User: A glutamate on a helix of small ribosomal subunit protein bS20, from Planctomycetota, sits ringed by side chains of this nanobody.

Target: MAHSRTAQKRVRQNIEHRARNRWRLQTMREAIKEFREHVLHGTVDQASESFRKVSRVIDRTAAKGVIHKNQASRRKSRLSATLKAMKTAGATAKPTKAKTKPKA

Starting nanobody: QVQLVESGGALVQPGGSLRLSCAASGRTSSIVSMRWYRQAPGKEREWVAYIFVAFGFTLYEDSVKGRFTISRDDARNTVYLQMNSLKPEDTAVYYCAARRRGSSDHVSYWGQGTQVTVSS

The two are predicted to dock like this:
Amino acid sequence: MAHSRTAQKRVRQNIEHRARNRWRLQTMREAIKEFREHVLHGTVDQASESFRKVSRVIDRTAAKGVIHKNQASRRKSRLSATLKAMKTAGATAKPTKAKTKPKA
Amino acid sequence: QVQLVESGGALVQPGGSLRLSCAASGRTSSIVSMRWYRQAPGKEREWVAYIFVAFGFTLYEDSVKGRFTISRDDARNTVYLQMNSLKPEDTAVYYCAARRRGSSDHVSYWGQGTQVTVSS
């Protein structure tokens, strides 16, 4: 039985490439989930910082070819809309620090 | 499974500094973020600091911004919390927490905690 060294190398490279792409995609999904947690449980400043960092992750994922640039744009647009909604709600209703009312 | 072990808690004077460590072992490659929480006596456990492992993004609770710094040693799977300008209200048990890739919960694993006391 003769096995090509080139064929065996190609199989190993394909396994490693798929593993890296799965990692990148999962990392992007986890970063988006973390942003949503900060919107739900954090302040506007925390969520804004998270948005900037998560947007970079989305852009890197597209740059690596793991997602199409149109998907990256769509995901960033959705996150931006979520942050804008939080800023509007925060201006009228404050969820995170509501129980820190001072004077009794 | 992942195990988290905190260390470094101590008694310090107001204005002092302390560095906490959280060593992670087990399937640490599944960890996507790590957090520090604290719980003062009679109070609910509250979030303090956050780090996203893949890129080192950090976020802080407002009352600790500028005083506390979360960091990670990639090679040792260890997260640190450098606490400067400590105040009596920082007195609490500090817990390390981690979230696993794919989890719907924001915390998958808890450490057992380390006591920090800030008192004259």
């Amino acid at each position: 039985m003769a096995h090509s060294r080139t064929a065996q190398k190609r199989v190993r490279q394909n396994i490693e490439h798929r593993a890296r792409n799965r990692w990148r995609l999962q990392t992007m999904r986890e970063a988006i989930k973390e942003f949503r947690e900060h919107v739900l449980h954090g302040t506007v400043d925390q969520a804004s910082e998270s948005f900037r960092k998560v947007s970079r992750v989305i852009d890197r994922t597209a740059a690596k070819g793991v997602i199409h640039k149109n998907q990256a744009s769509r995901r960033k647009s959705r996150l931006s809309a979520t942050l804008k909604a939080m800023k509007t709600a925060g201006a009228t209703a404050k969820p995170t620090k509501a129980k820190t009312k001072p004077k009794a | 499974q992942v195990q988290l072990v905190e260390s470094g808690g101590a008694l310090v004077q107001p204005g002092g500094s302390l560095r906490l460590s959280c060593a992670a072992s087990g399937r640490t490659s599944s960890i996507v973020s790590m957090r520090w929480y604290r719980q003062a006596p009679g109070k609910e456990r509250e979030w303090v600091a956050y780090i996203f492992v893949a890129f080192g993004f950090t976020l802080y609770e407002d009352s600790v911004k500028g005083r506390f710094t979360i960091s990670r040693d990639d090679a040792r799977n260890t997260v640190y919390l450098q606490m400067n300008s400590l105040k009596p209200e920082d007195t609490a048990v500090y817990y390390c927490a981690a979230r696993r890739r794919g989890s719907s919960d924001h915390v998958s694993y808890w450490g057992q905690g380390t006591q920090v006391t800030v008192s004259s």

How do they meet?

Model: That is the target's Glu34, contacted by all three binding loops, CDR1, CDR2 and CDR3. Numbering runs sequentially along each chain, without an antibody scheme. The structures are computed, so every effect on binding is a prediction, not a measurement. Each design edits the baseline, the best nanobody so far, and is compared with it.

User: What does aspartate in place of Arg35 do?

Model: Arg35, in CDR1, forms a salt bridge with target Glu34. Predicted affinity decreases sharply. No reliable binding arrangement emerges, probably because attraction gives way to repulsion between acids.

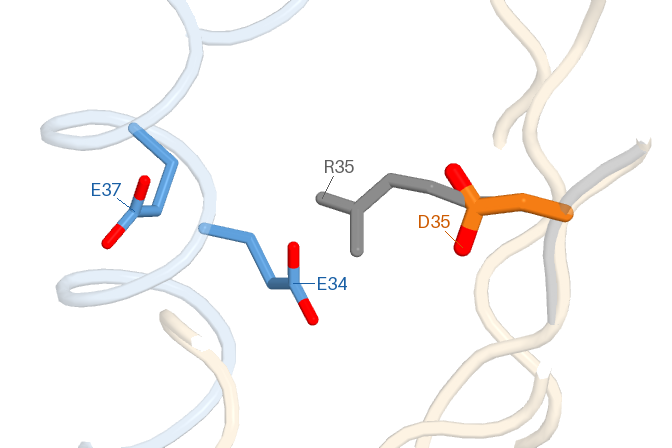
Aspartate (orange) in place of Arg35 (gray), overlaid on the baseline pose, with target Glu34 and Glu37 (blue). These views use one predicted model apiece and draw its polar contacts as dashes; only those that persist from model to model count as bonds in the text.

User: And methionine in place of Ser33, with isoleucine in place of Phe57?

Model: Ser33 in CDR1 hydrogen-bonds to target Glu34, while Phe57 in CDR2 rests against target Lys53 and Val57. The modelled interaction gets weaker. The nanobody's placement is uncertain, and losing either the hydroxyl or the ring could be responsible.

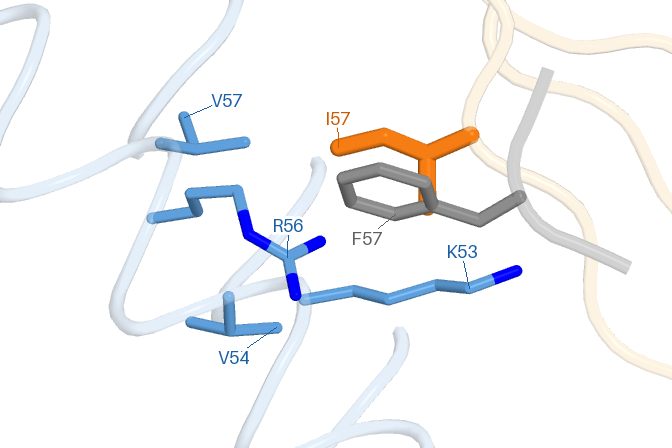
Isoleucine in place of Phe57, with target Lys53 and Val57.

User: What about alanine in place of Phe55?

Model: Phe55, in CDR2, lies against target Thr27, Val57 and Arg60. The modelled interaction gets much weaker, with no dependable pose. A methyl group presumably cannot cover the surface this baseline relies on.

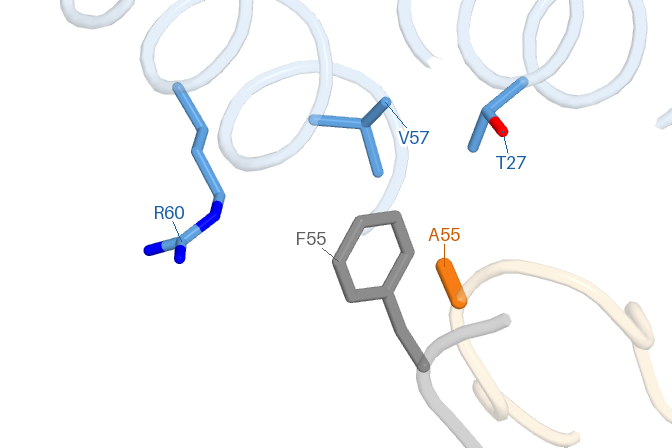
Alanine in place of Phe55, with target Thr27, Val57 and Arg60.

User: Serine in place of Arg99?

Model: This CDR3 arginine pairs with target Glu34 but also lies against the target's similarly charged Lys33. There is a large decrease in predicted affinity. The pose is unresolved, suggesting that the salt bridge and packing outweigh any repulsion.

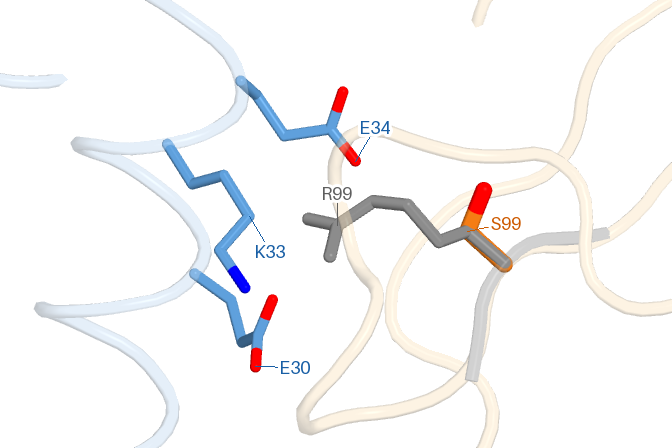
Serine in place of Arg99, overlaid on the baseline pose, with target Glu30, Lys33 and Glu34.

User: How does threonine in place of Phe55 fare?

Model: It replaces the ring covering target Thr27, Val57 and Arg60, and predicted affinity decreases steeply. No clear pose emerges; threonine may be too short to supply that packing.

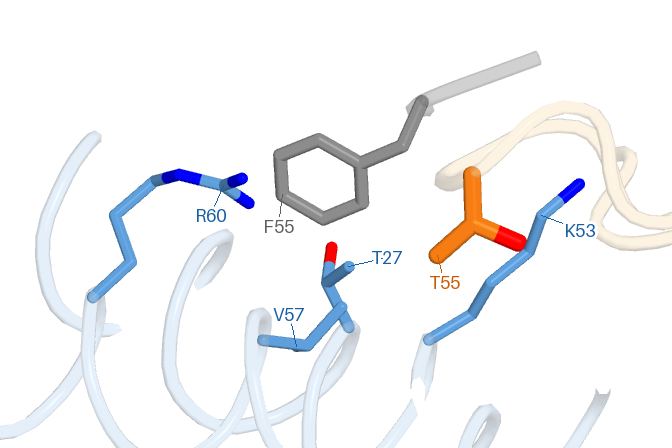
Threonine in place of Phe55, with target Thr27, Val57 and Arg60.

User: Tyrosine in place of Phe57, plus histidine in place of Arg99?

Model: Phe57 contacts target Lys53 and Val57, and Arg99 bridges to target Glu34. The modelled interaction gets far weaker, leaving the geometry uncertain. Histidine, shorter and mostly neutral, probably cannot keep the bridge, but tyrosine's effect cannot be separated out.

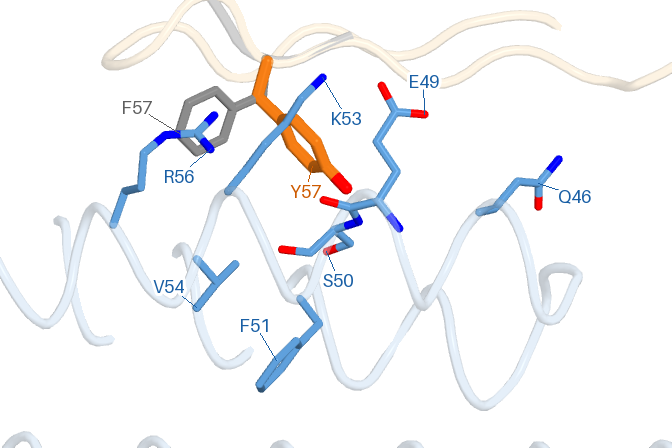
Tyrosine in place of Phe57, overlaid on the baseline pose, with target Ser50, Lys53 and Val54.

User: Tyrosine in place of Arg99, and aspartate in place of Gly102?

Model: Alongside Arg99's salt bridge, Gly102 in CDR3 makes a backbone hydrogen bond to target Glu30. Predicted affinity decreases greatly, and no trustworthy pose results. Removing a positive charge and adding a negative one plausibly suits this acidic patch poorly.

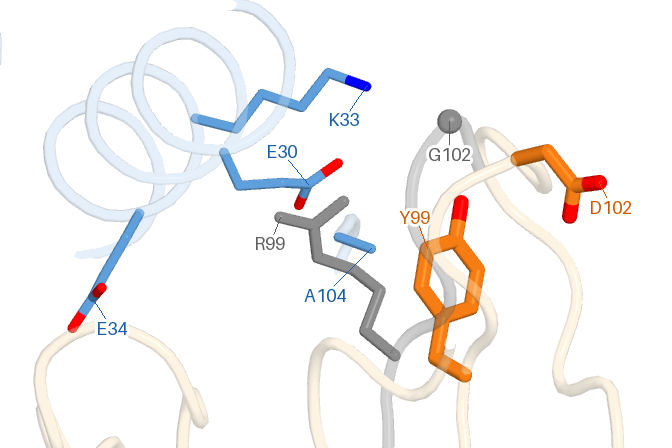
Tyrosine in place of Arg99 and aspartate in place of Gly102, with target Glu30, Lys33 and Glu34.

User: Tryptophan in place of Tyr50, with valine in place of Phe55?

Model: Tyr50, in CDR2, sits against target Glu34 and His38; Phe55 covers target Thr27, Val57 and Arg60. The modelled interaction gets stronger, and both edits enter the baseline. Trp50 keeps tyrosine's packing and adds a hydrogen bond to Glu34, presumably through its ring NH. That may compensate for Val55, which only grazes Thr27.

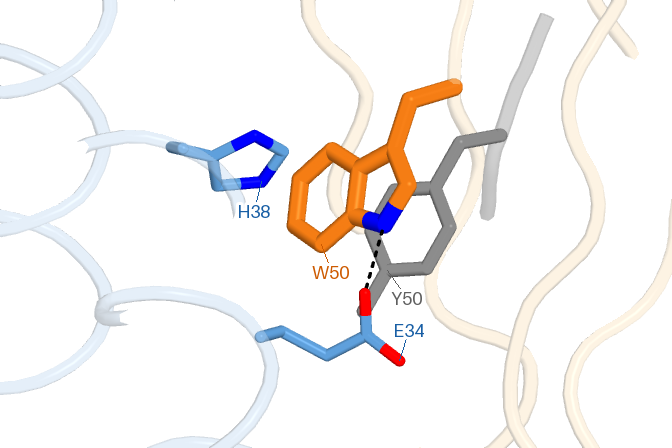
Tryptophan in place of Tyr50, with target Glu34 and His38.

User: What happens with tyrosine in place of Trp50?

Model: Trp50 hydrogen-bonds to target Glu34 and leans on target His38. Predicted affinity decreases sharply, with no reliable pose. Since Val55 stays, this design isolates tryptophan's contribution, which likely comes from its hydrogen bond and broader ring.

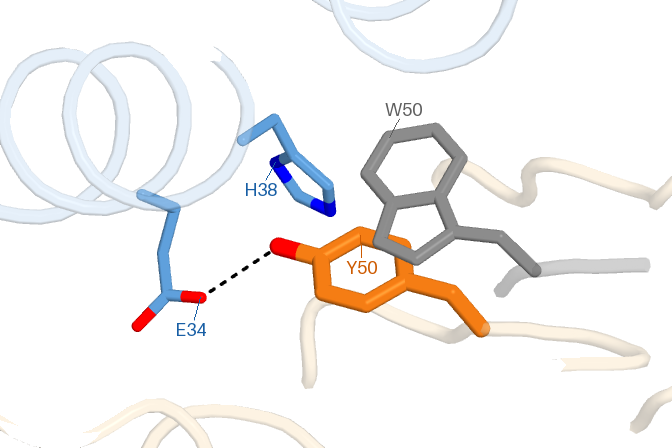
Tyrosine in place of Trp50, with target Glu34 and His38.

User: Threonine in place of Phe52, and histidine in place of Val55?

Model: Phe52, in CDR2, nestles among target Thr27, Glu30, Ala31 and Glu34, whereas Val55 hardly reaches Thr27. The modelled interaction gets much weaker. The arrangement is uncertain; losing Phe52's packing is a plausible cause, though histidine may contribute.

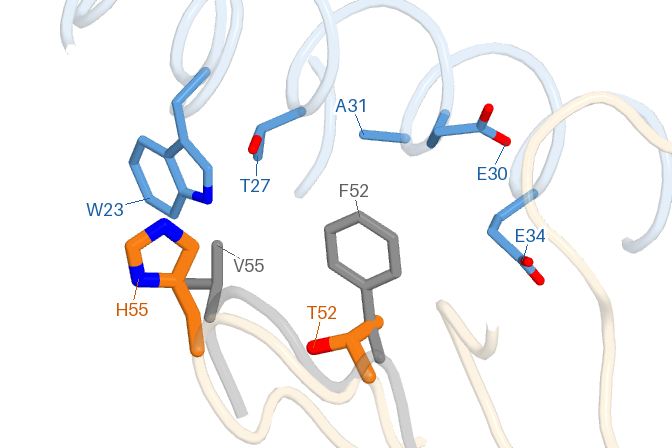
Threonine in place of Phe52 and histidine in place of Val55, overlaid on the baseline pose, with target Thr27, Glu30, Ala31 and Glu34.

User: Proline in place of Ala54?

Model: Ala54, in CDR2, just brushes target Trp23 and Thr27. Predicted affinity increases, making this design the baseline. Pro54 settles against Thr27, and its ring may steady the loop. Elsewhere, binder Leu59 gains contact with target Lys53, and binder His106 hydrogen-bonds to target Glu37. Hydrogen bonds from binder Thr58 to target Lys53 and from binder Arg99 to the target's Glu30 backbone disappear.

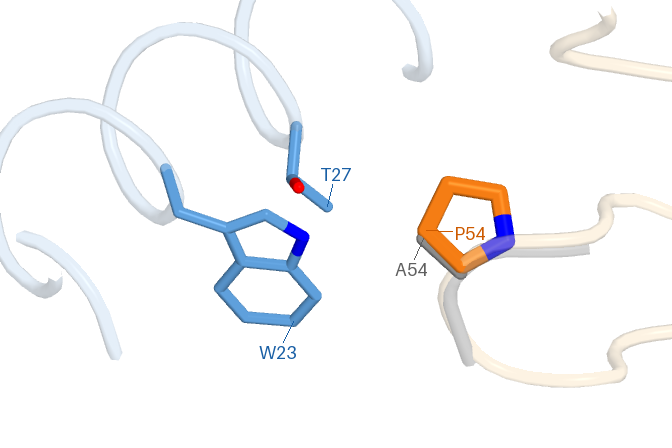
Proline in place of Ala54, with target Trp23 and Thr27.

User: How about tryptophan in place of Phe57, with asparagine in place of Leu59?

Model: Phe57 meets target Lys53 and Val57; Leu59, also in CDR2, spans target His38, Glu49, Ser50 and Lys53. The modelled interaction gets weaker. Trp57 adds contact with target Val54, and Asn59 trades leucine's packing for a hydrogen bond to the target's Gln46 backbone. Binder Trp47 reaches His38 and binder Thr58 regains its bond, but binder Lys65 loses a salt bridge with Glu49. The losses may outweigh the gains, though neither edit is isolated.

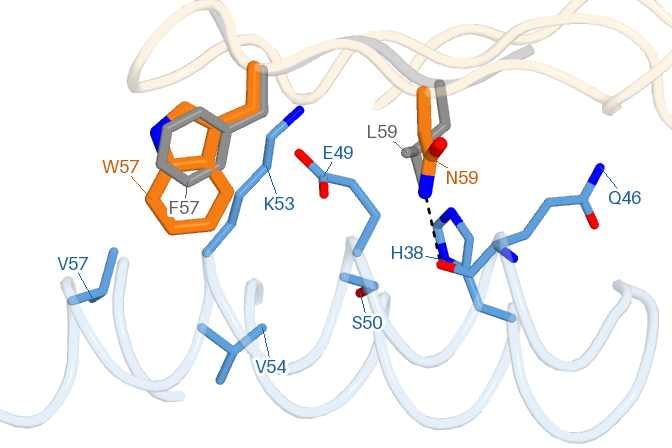
Asparagine in place of Leu59 and tryptophan in place of Phe57, with target His38, Gln46, Glu49, Lys53 and Val57.

User: Serine in place of Pro54?

Model: Pro54 rests on target Thr27. A large decrease in predicted affinity follows, without a settled pose. Serine is polar and more flexible, so both packing and loop shape may suffer.

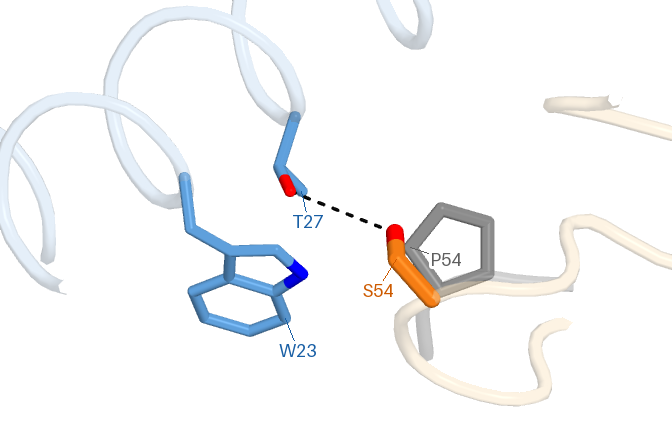
Serine in place of Pro54, with target Trp23 and Thr27.

User: Aspartate in place of Ser33, plus tryptophan in place of Phe57?

Model: Ser33 bonds to target Glu34, and Phe57 touches target Lys53 and Val57. The modelled interaction gets far weaker, and placement becomes unreliable. Aspartate probably repels Glu34, although the bulkier ring could share responsibility.

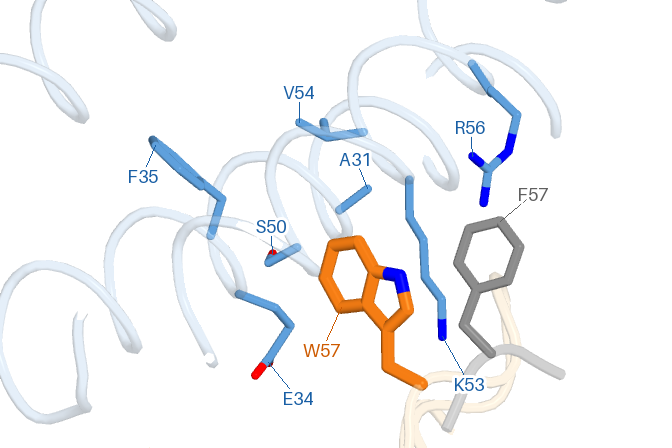
Tryptophan in place of Phe57, with target Glu34, Lys53 and Val54.

User: And glycine in place of Pro54?

Model: This removes the ring lying against target Thr27. Predicted affinity decreases steeply. No convincing pose appears, consistent with a loop that benefits from restraint and a small nonpolar contact.

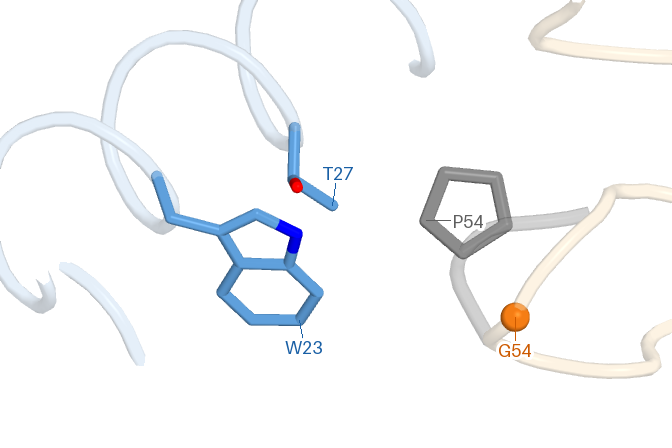
Glycine in place of Pro54, overlaid on the baseline pose, with target Trp23 and Thr27.

User: Lysine in place of both Arg35 and Pro54?

Model: Arg35 pairs with target Glu34, while Pro54 contacts target Thr27. Here the modelled interaction gets much weaker, with the geometry unresolved. Lys35 keeps the charge but lacks arginine's forked hydrogen-bonding group, and Lys54 may loosen the loop; either could matter.

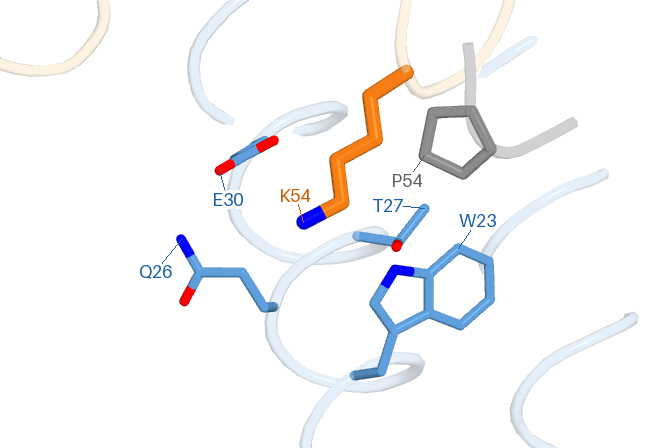
Lysine in place of Pro54, with target Trp23, Gln26, Thr27 and Glu30.

User: What does glycine in place of Arg99 do?

Model: In this baseline, Arg99 bridges to target Glu30 and Glu34 and lies along target Lys33. Predicted affinity decreases. Gly99 makes no lasting target contact, binder Leu59 loses target Ser50 and Lys53, and binder His106 loses target His41. The salt bridges may therefore help seat the wider interface.

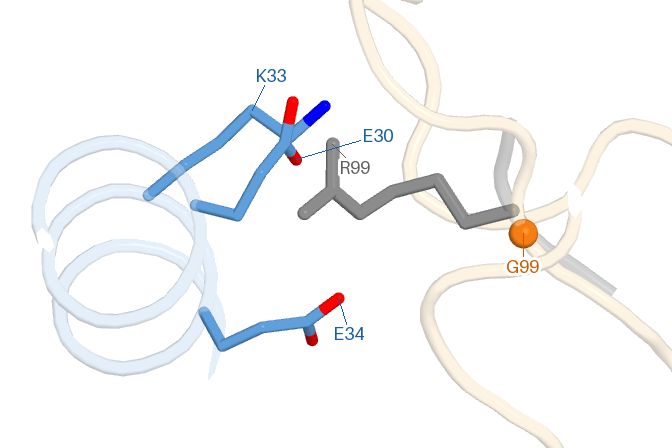
Glycine in place of Arg99, with target Glu30, Lys33 and Glu34.

User: Tryptophan in place of Phe52?

Model: Phe52 fits against target Thr27, Glu30, Ala31 and Glu34. The modelled interaction gets far weaker. Trp52 exchanges the Glu30 contact for target Val57, and binder His106 loses its hydrogen bond to target Glu37. The larger ring may shift the fit, but these contacts do not explain so large an effect.

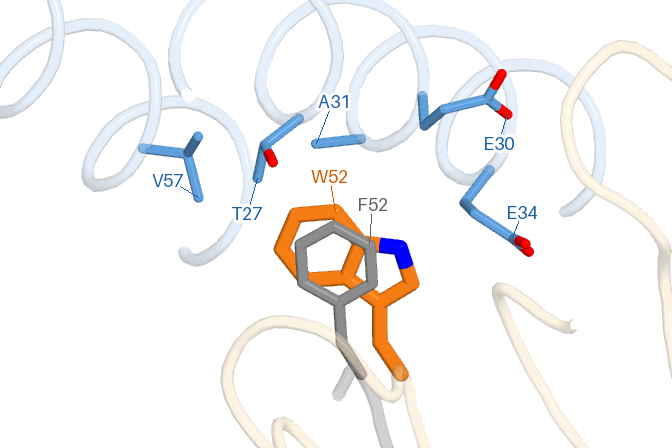
Tryptophan in place of Phe52, with target Thr27, Glu30, Ala31, Glu34 and Val57.

User: Glutamate in place of Phe57, with asparagine in place of Arg101?

Model: Phe57 lies on target Lys53 and Val57. Arg101, in CDR3, hydrogen-bonds to target Gln26 and touches target Glu30. Predicted affinity decreases greatly, leaving no dependable pose. Glutamate may suit the nonpolar contact poorly, and asparagine may lack arginine's reach.

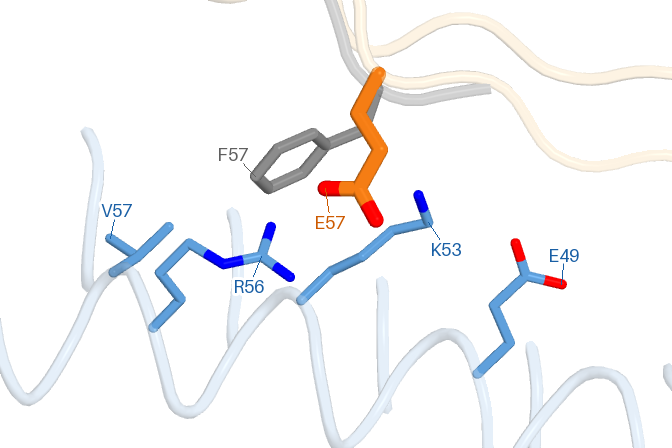
Glutamate in place of Phe57, overlaid on the baseline pose, with target Lys53, Arg56 and Val57.

User: Which design comes out best overall?

Model: The one with tryptophan in place of Tyr50, proline in place of Ala54 and valine in place of Phe55. Its modelled interaction is much stronger than the starting nanobody's, and its interface is predicted with confidence.

Final nanobody: QVQLVESGGALVQPGGSLRLSCAASGRTSSIVSMRWYRQAPGKEREWVAWIFVPVGFTLYEDSVKGRFTISRDDARNTVYLQMNSLKPEDTAVYYCAARRRGSSDHVSYWGQGTQVTVSS

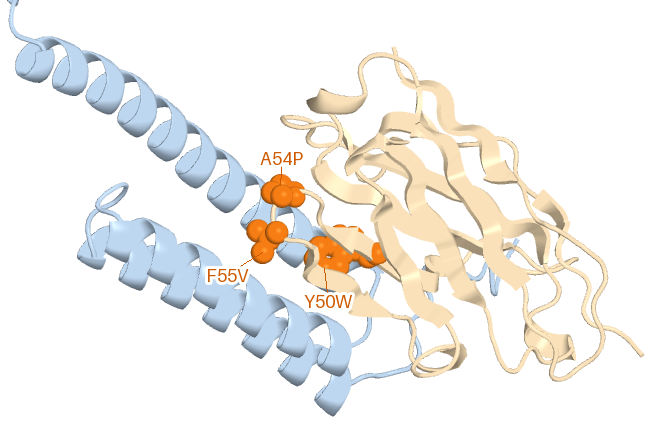
The whole final complex, with the target pale blue, the binder pale orange and side chains that differ from the start as orange spheres.

User: So what does this target want from a binder?

Model: The predictions favor surrounding target Glu34 with hydrogen-bond donors and positive charge: the binder's Ser33, Arg35, Trp50 and Arg99, the last also pairing with target Glu30. Binder Arg101, Gly102 and His106 add hydrogen bonds along the same helical face.

Around that polar center, they favor closely fitted nonpolar side chains on the binder: phenylalanine at 52, rigid proline at 54 and, judging only from paired edits, phenylalanine at 57 and leucine at 59. Valine is tolerated at 55 when Trp50 is present, with no evidence that it helps by itself.

They argue against placing acids near the target's glutamates, removing the arginines that pair with them, putting flexible residues at 54, or enlarging the ring at 52.